Researcher: The target is a coactosin-like protein from Plakobranchidae: MPTTVDKDAISPLYEAVRDDGNELTWLTVRRDGGDLVVDSSGTEYDEFLACLKEDECRFGYVRVTTGDEMSKRAKFAFITWSAPSAGALKRAQLSVDKTALKNVIKSFAVELLTDDKADLSLENVSALVRKAGGANYGTG
The starting design is a 66-residue minibinder: DFEDELLEIIREAVRLVAENPFDYSEPFYIPFPDGRTLIIYFYPNGSATANNPYGIDRDKLRRVLQ

A model of the two together, with the target as the first chain:
């Protein structure tokens, strides 16, 4: 069965995270049967990290503010959480699911695929988005 | 048999790519708990290759990737 994406629920949250006037700074997406659906959203980065379960894969879209005291800018990261205790087939599903989700979540500065929450520290993600203007890095 | 499990997972990967839009500029990743990743490169012409980190029999691997 082809992966489907719940665009009616995900697209408004994606736009909210991008909106400078909105408090939301992140959203997560999970698979429910054949569908990619909203998992959660919020305002605190630690709450985003808490959504990433050891045994369930997730996608994340996060707003990161970068820059010096003169010019702070919002940048966005597309995160693929390859849950380390999930089965190989569920983790493999991510390779097709991310293409489907990117048709809805189209704009981001960096993409990160990882199975280690240490890679997703706000410090590390911030460093990656700061570099995005000068170079394109992919981890997948 | 671990090789049979790997071949089953690869067959599922082939089915996933056949059933879904897929970005052929990117690899298909199958990460395993031991930290190794089976990487399959699918091509628009229907062919595929793989890095074979577990030493699957080459004839069996070729057949499942067809």
């Amino acid at each position: 069965m082809p992966t489907t994406v719940d665009k009616d629920a995900i697209s408004p949250l994606y736009e909210a995270v991008r909106d400078d006037g909105n408090e939301l700074t992140w959203l997560t997406v999970r698979r429910d049967g054949g569908d990619l659906v909203v998992d959660s959203s919020g305002t605190e980065y630690d709450e985003f990290l808490a959504c990433l379960k050891e045994d369930e894969c997730r996608f994340g879209y996060v707003r990161v503010t970068t820059g010096d005291e003169m010019s702070k800018r919002a940048k966005f990261a597309f995160i693929t959480w390859s849950a380390p205790s999930a089965g190989a087939l569920k983790r493999a599903q991510l390779s097709v699911d991310k293409t489907a989700l990117k048709n809805v979540i189209k704009s981001f500065a960096v993409e990160l695929l990882t199975d280690d929450k240490a890679d997703l520290s706000l410090e590390n993600v911030s460093a990656l988005v700061r570099k995005a203007g000068g170079a394109n890095y992919g981890t997948g | 048999d671990f090789e049979d499990e790997l071949l089953e997972i690869i067959r599922e990967a082939v089915r996933l790519v056949a059933e879904n839009p897929f970005d052929y500029s990117e690899p298909f990743y199958i990460p395993f708990p031991d930290g190794r990743t089976l990487i399959i490169y699918f091509y628009p012409n229907g062919s595929a290759t793989a890095n074979n980190p577990y030493g699957i029999d080459r004839d069996k691997l070729r057949r499942v990737l067809q």
How does it sit?

Modeller: The structures, like every rise or fall in affinity, are computational estimates, not measurements. The binder's first helix, the following loop and its first strand lie against the target helix bearing A88, L89, A92, S95 and V96. Binder E19 and N20 hydrogen-bond to the target's N-terminus, and binder E26 forms salt bridges with target K98 and K102. Each candidate is compared with the parent, the best design so far.

Researcher: What about the binder edits D4E+A13L+F28V?

Modeller: Helix residues D4 and A13 have no steady contact, while F28, on the first strand, rests against target A92, S95 and V96. Predicted affinity is lower, and no reliable pose emerges. Short valine may fill the ring's space poorly.

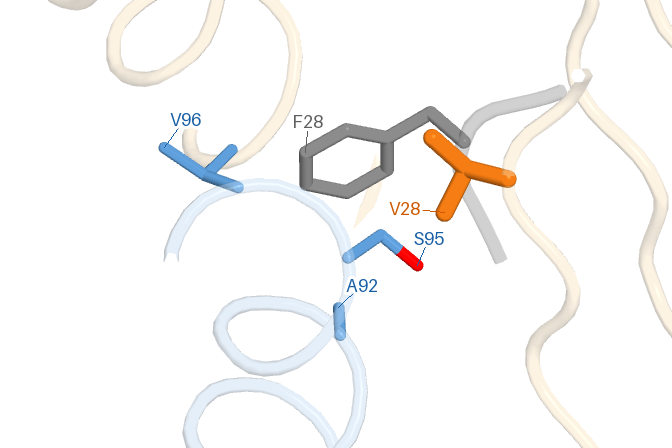
F28V beside target A92, S95 and V96, with the old side chain gray, the new one orange and target residues blue. Throughout, dashed lines are the polar contacts of just the one model drawn; the discussion ignores those that don't recur across predictions.

Researcher: And E12Y+A13L+F28V?

Modeller: This also replaces E12, a helix residue lying against target L89. Predicted affinity is much lower, with the placement uncertain. Tyrosine may crowd L89, adding to any cost of the other edits.

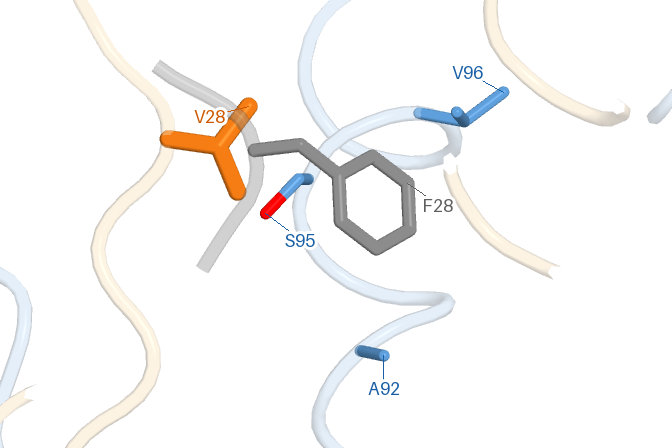
F28V with target A92, S95 and V96.

Researcher: How does R11E+F28V+R58E fare?

Modeller: The arginines, one in each helix, have no lasting target contact. Predicted affinity drops, again without a dependable pose. F28V is the common suspect so far, though it never appears alone.

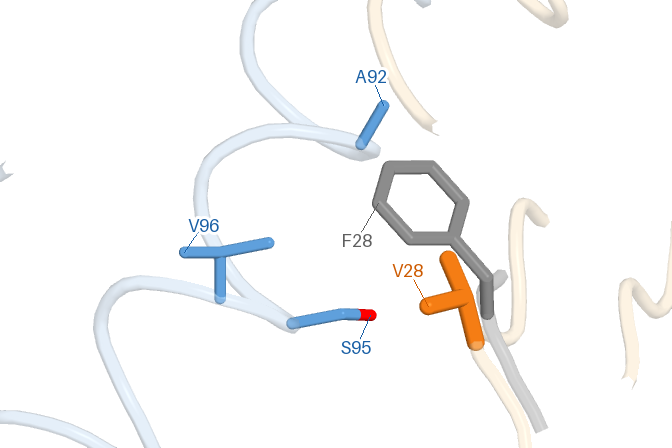
F28V near target A92, S95 and V96.

Researcher: What does R15I+F22Q+P33Y do?

Modeller: Helix residue R15 grazes target M1, loop residue P33 grazes R91, and F22, in the loop after the first helix, covers S95 and V96. Predicted affinity falls sharply and the pose is unresolved. Polar glutamine probably shields V96 less well than a ring.

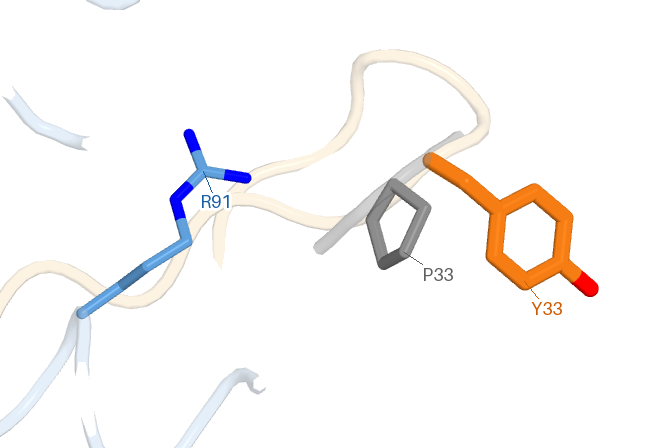
P33Y by target R91, overlaid on the parent's pose.

Researcher: And D4E+L6P+Y29L?

Modeller: D4 and L6, early in the first helix, make no steady contact. Strand residue Y29 hydrogen-bonds through its backbone to target S95. Predicted affinity is higher, so this becomes the parent. L29 keeps that bond, which needs no particular side chain, and P6 remains out of contact. E4 gains a hydrogen bond to target L89's backbone, perhaps through its longer reach, but no edit can claim sole credit.

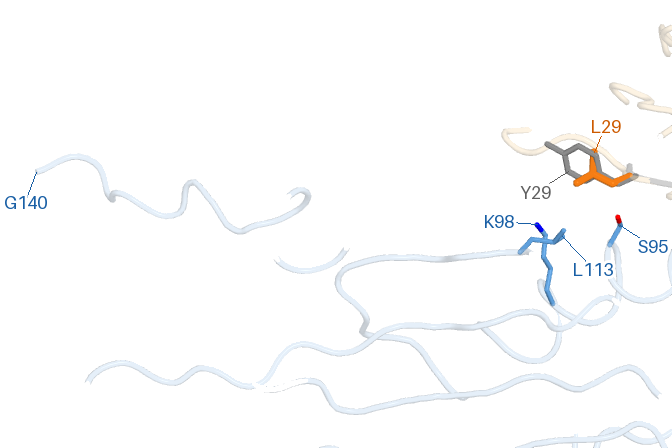
Y29L with target S95, K98, L113 and G140.

Researcher: What happens with E12L+P21L+E26V?

Modeller: E12 leans on target L89, and loop residue P21 brushes V96 and T99. E26 pairs with target K98 and K102, though it sits near the like-charged E111. This candidate has much lower predicted affinity and no trustworthy pose. Valine cannot form salt bridges, a plausible cost.

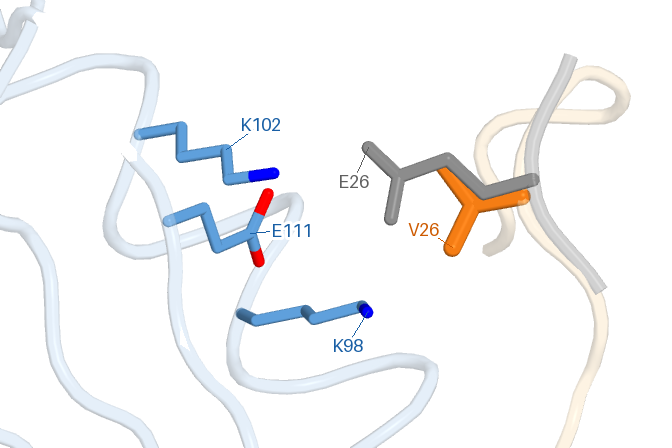
E26V near target K98, K102 and E111, overlaid on the parent's pose.

Researcher: How about E4P+F22E+E26M?

Modeller: E4 bonds to target L89's backbone, F22 now rests on S95, and E26 holds the lysines. Predicted affinity is far lower, and the binder cannot be placed reliably. Proline and methionine cannot make those polar links, while glutamate likely puts charge where a ring fits better.

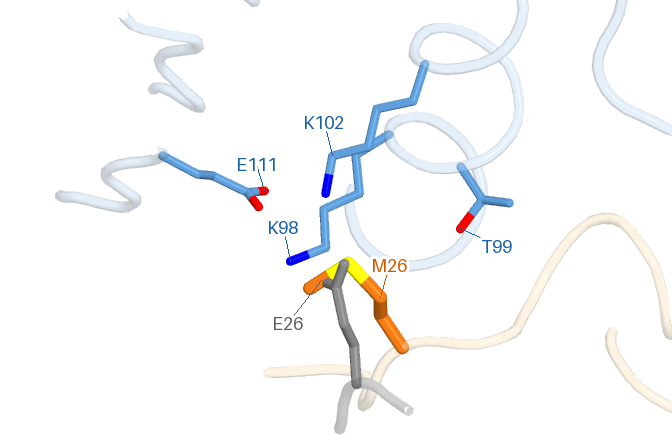
E26M among target K98, T99, K102 and E111, overlaid on the parent's pose.

Researcher: And E12V+F28L+L29G?

Modeller: E12 meets target L89, F28 spans A92, S95 and V96, and L29 makes the backbone bond to S95. The result is much lower predicted affinity, with a doubtful pose. Flexible glycine may loosen the strand, and valine is a poor helix former.

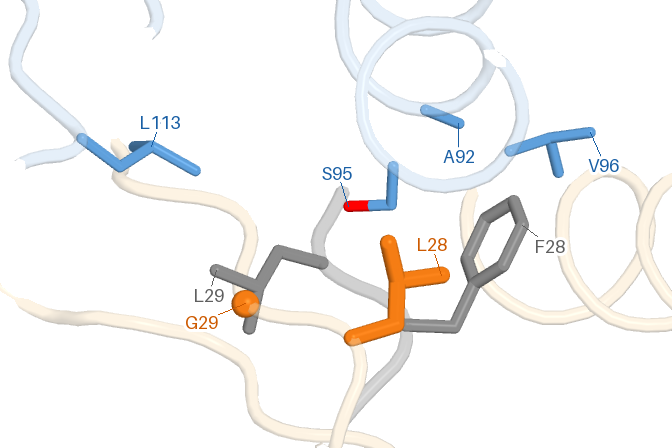
F28L and L29G with target A92, S95, V96 and L113.

Researcher: What of E4R+E19D+E26L?

Modeller: E4 and helix residue E19 hydrogen-bond to the backbones of target L89 and M1 respectively, and E26 makes its salt bridges. Predicted affinity drops steeply. R4 has no steady contact, D19 only skims M1 and P2, and L26 hardly reaches K98 and K102. Binder I9 also loses its contact with L89. The missing polar links are the likely cause, with aspartate apparently too short to replace E19.

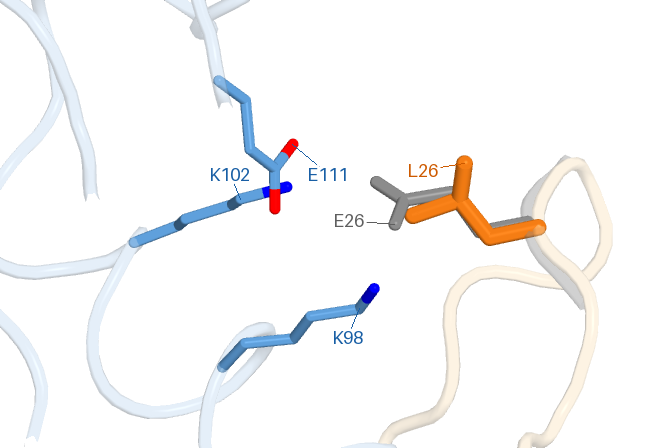
E26L beside target K98, K102 and E111.

Researcher: How does E4D+L16Q+N20D do?

Modeller: E4 has its bond to target L89, and helix residue L16 lies against Q93 and V96. Loop residue N20 touches P2 and V96 and hydrogen-bonds to T3. Predicted affinity is much lower, with no settled pose. Glutamine weakens a hydrophobic contact, and aspartate lacks asparagine's hydrogen-bond donor, so both may contribute.

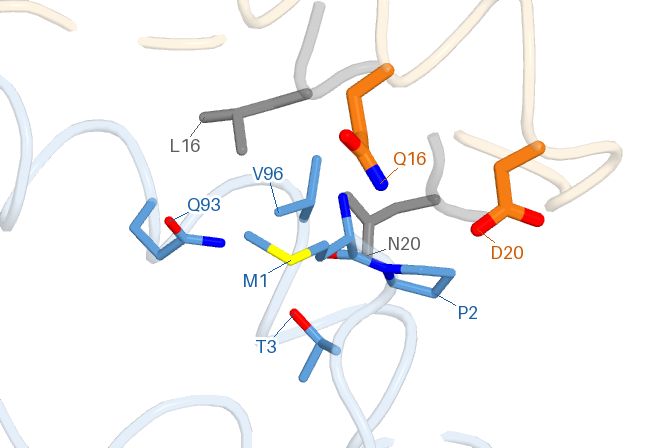
L16Q and N20D with target M1, P2, T3, Q93 and V96, overlaid on the parent's pose.

Researcher: And F28L+L38I+V64A?

Modeller: F28 covers target A92, S95 and V96. L38, on the second strand, and V64, on the second helix, have no steady contact. Predicted affinity rises, making this the parent. L28 keeps only S95, while I38 and A64 stay off the target. Binder I30 gains A88, but I9 loses L89 and L16 loses V96. These contacts don't explain the gain, though the ring at 28 is evidently dispensable.

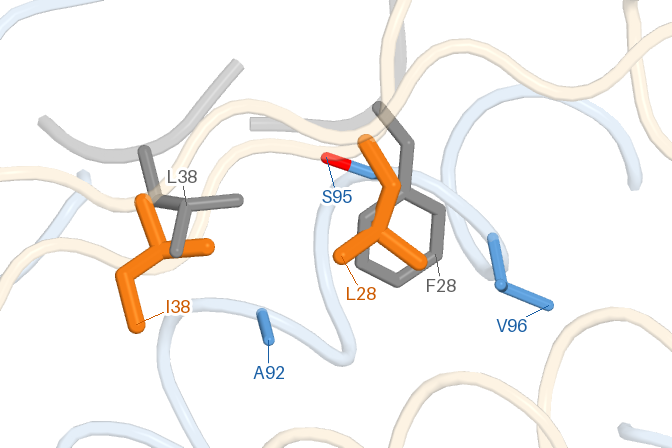
F28L and L38I, with target A92, S95 and V96.

Researcher: What does L16F+N20Y+D23R give?

Modeller: L16 touches target Q93, N20 holds P2, T3 and V96, and loop residue D23 grazes T99. Predicted affinity is far lower, leaving the pose unclear. The aromatic rings may be too bulky between the target's N-terminus and helix.

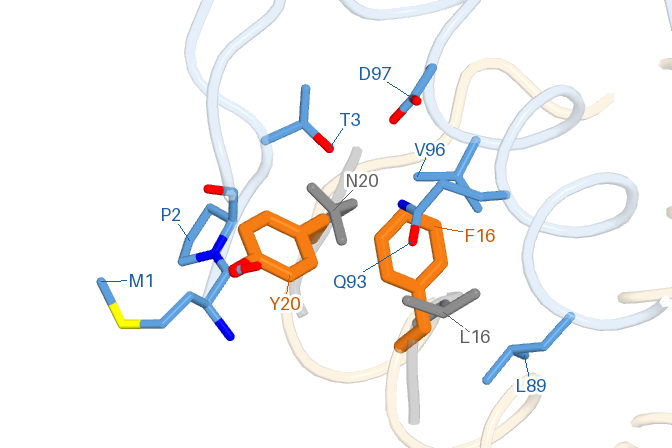
N20Y and L16F with target M1, P2, T3, L89, Q93, V96 and D97, overlaid on the parent's pose.

Researcher: And E19F+F22L+P27S?

Modeller: E19 bonds to target M1, F22 covers S95 and V96, and loop residue P27 just reaches S95. A large fall in predicted affinity follows, without a credible pose. Phenylalanine cannot make E19's side-chain hydrogen bond, and leucine may offer too little surface at 22.

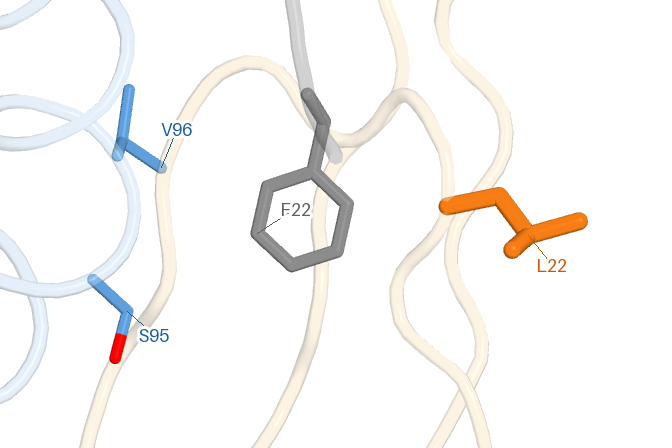
F22L by target S95 and V96, overlaid on the parent's pose.

Researcher: How about L16H+F22V+P31D?

Modeller: L16 meets target Q93, F22 meets S95 and V96, and strand residue P31 rests against R91. Predicted affinity is much lower and the placement unreliable. Aspartate could in principle pair with R91, but any benefit seems outweighed by lost nonpolar surface.

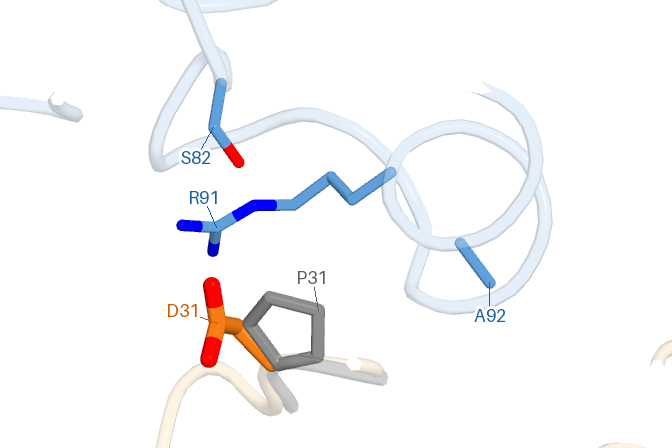
P31D near target S82, R91 and A92, overlaid on the parent's pose.

Researcher: What about E19A+L28A+F32K?

Modeller: E19 bonds to target M1, L28 touches S95, and F32, on the same strand, sits against A88. Predicted affinity falls a long way, with no firm pose. The alanines remove a hydrogen-bonding group and bulk, and lysine probably suits nonpolar A88 poorly.

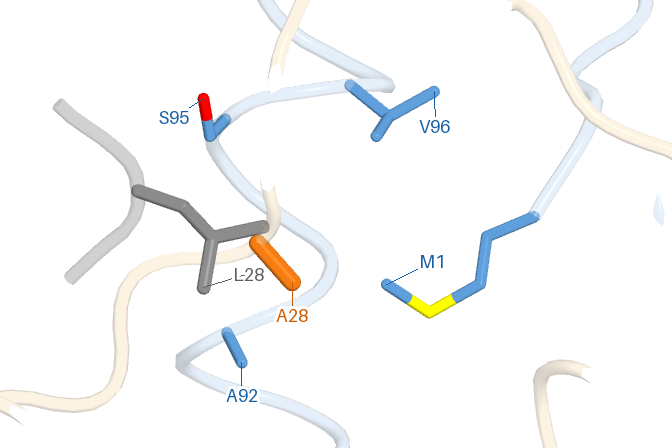
L28A with target M1, A92, S95 and V96.

Researcher: And F22W+R36K+I40V?

Modeller: F22 lies over target S95 and V96, while R36 and I40, on the second strand, make no steady contact. Predicted affinity is much higher, and this becomes the parent. W22 covers the same residues, and K36 and V40 remain out of contact. Binder L16 now presses against L89, E26 against K98 and L29 against L113. N20 loses one hydrogen bond to T3 but keeps the one to its backbone, L28 leaves S95, and I30 leaves A88. The broader ring plausibly reseats the interface, though the other edits may help.

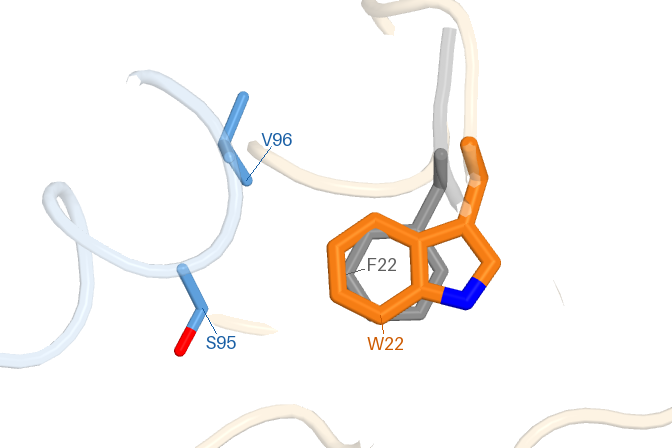
F22W beside target S95 and V96.

Researcher: What happens with A13L+L29Y+P31M?

Modeller: A13 lightly touches target L89 and A92, L29 bonds to S95 and contacts L113, and P31 meets R91. Predicted affinity is far lower, with an uncertain pose. Leucine at 13 may crowd the target helix, and methionine gives up proline's rigidity.

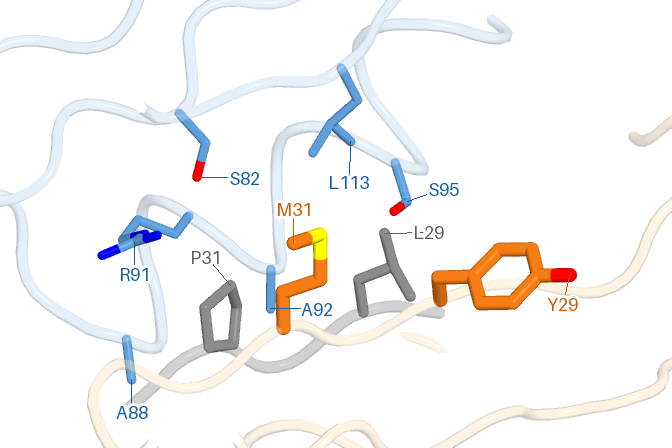
P31M and L29Y with target S82, A88, R91, A92, S95 and L113, overlaid in one close-up.

Researcher: And V17I+L29Y+F32A?

Modeller: Helix residue V17 grazes target V96, L29 engages S95 and L113, and F32 covers A88. Predicted affinity is much lower, and no convincing pose appears. Alanine probably leaves A88 uncovered. Tyrosine may also fit beside L113 less well than leucine, but it is never tested alone.

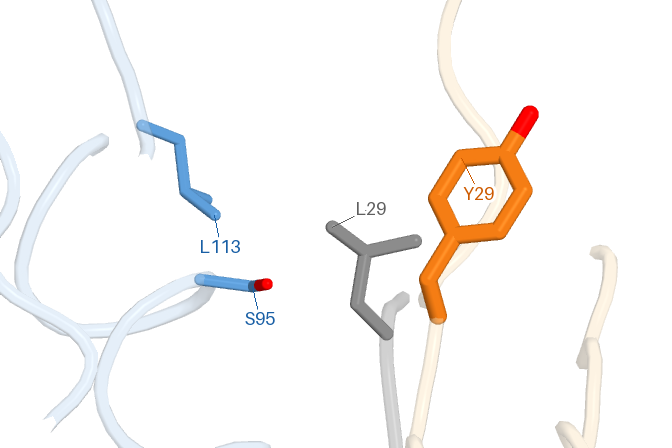
L29Y near target S95 and L113.

Researcher: Which design is best overall?

Modeller: The one carrying D4E+L6P+F22W+F28L+Y29L+R36K+L38I+I40V+V64A: DFEEEPLEIIREAVRLVAENPWDYSEPLLIPFPDGKTIIVYFYPNGSATANNPYGIDRDKLRRALQ
Its predicted affinity is much higher than the start's, and its modelled interface is confident.

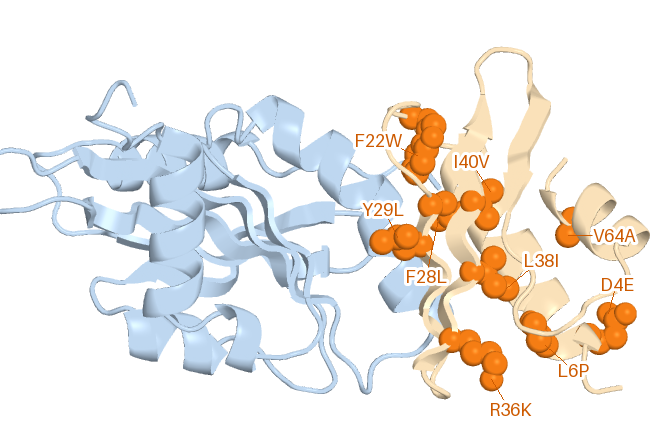
The final complex, with the target pale blue, the binder pale orange and side chains that differ from the start as orange spheres.

Researcher: So what does this target want from a binder?

Modeller: The predictions favor largely nonpolar cover along the target helix: binder I9 and F32 at A88, E12 and L16 at L89, I30 at A92 and P31 at R91. They favor a large aromatic at 22, best as tryptophan, over S95 and V96, and leucine at 29, reaching L113 while its backbone bonds to S95.

Around that, they favor polar anchors: E19 and N20 for the target's N-terminal backbone, and an acidic residue at 26 for K98. Leucine serves at 28, and E4's hydrogen bond is absent from the final interface.

They disfavor smaller or polar residues at 22, uncharged ones at 26, valine or alanine at 28, extra bulk at 13 or 20, and losing the ring at 32. Since every candidate combines edits, each of these preferences remains an inference.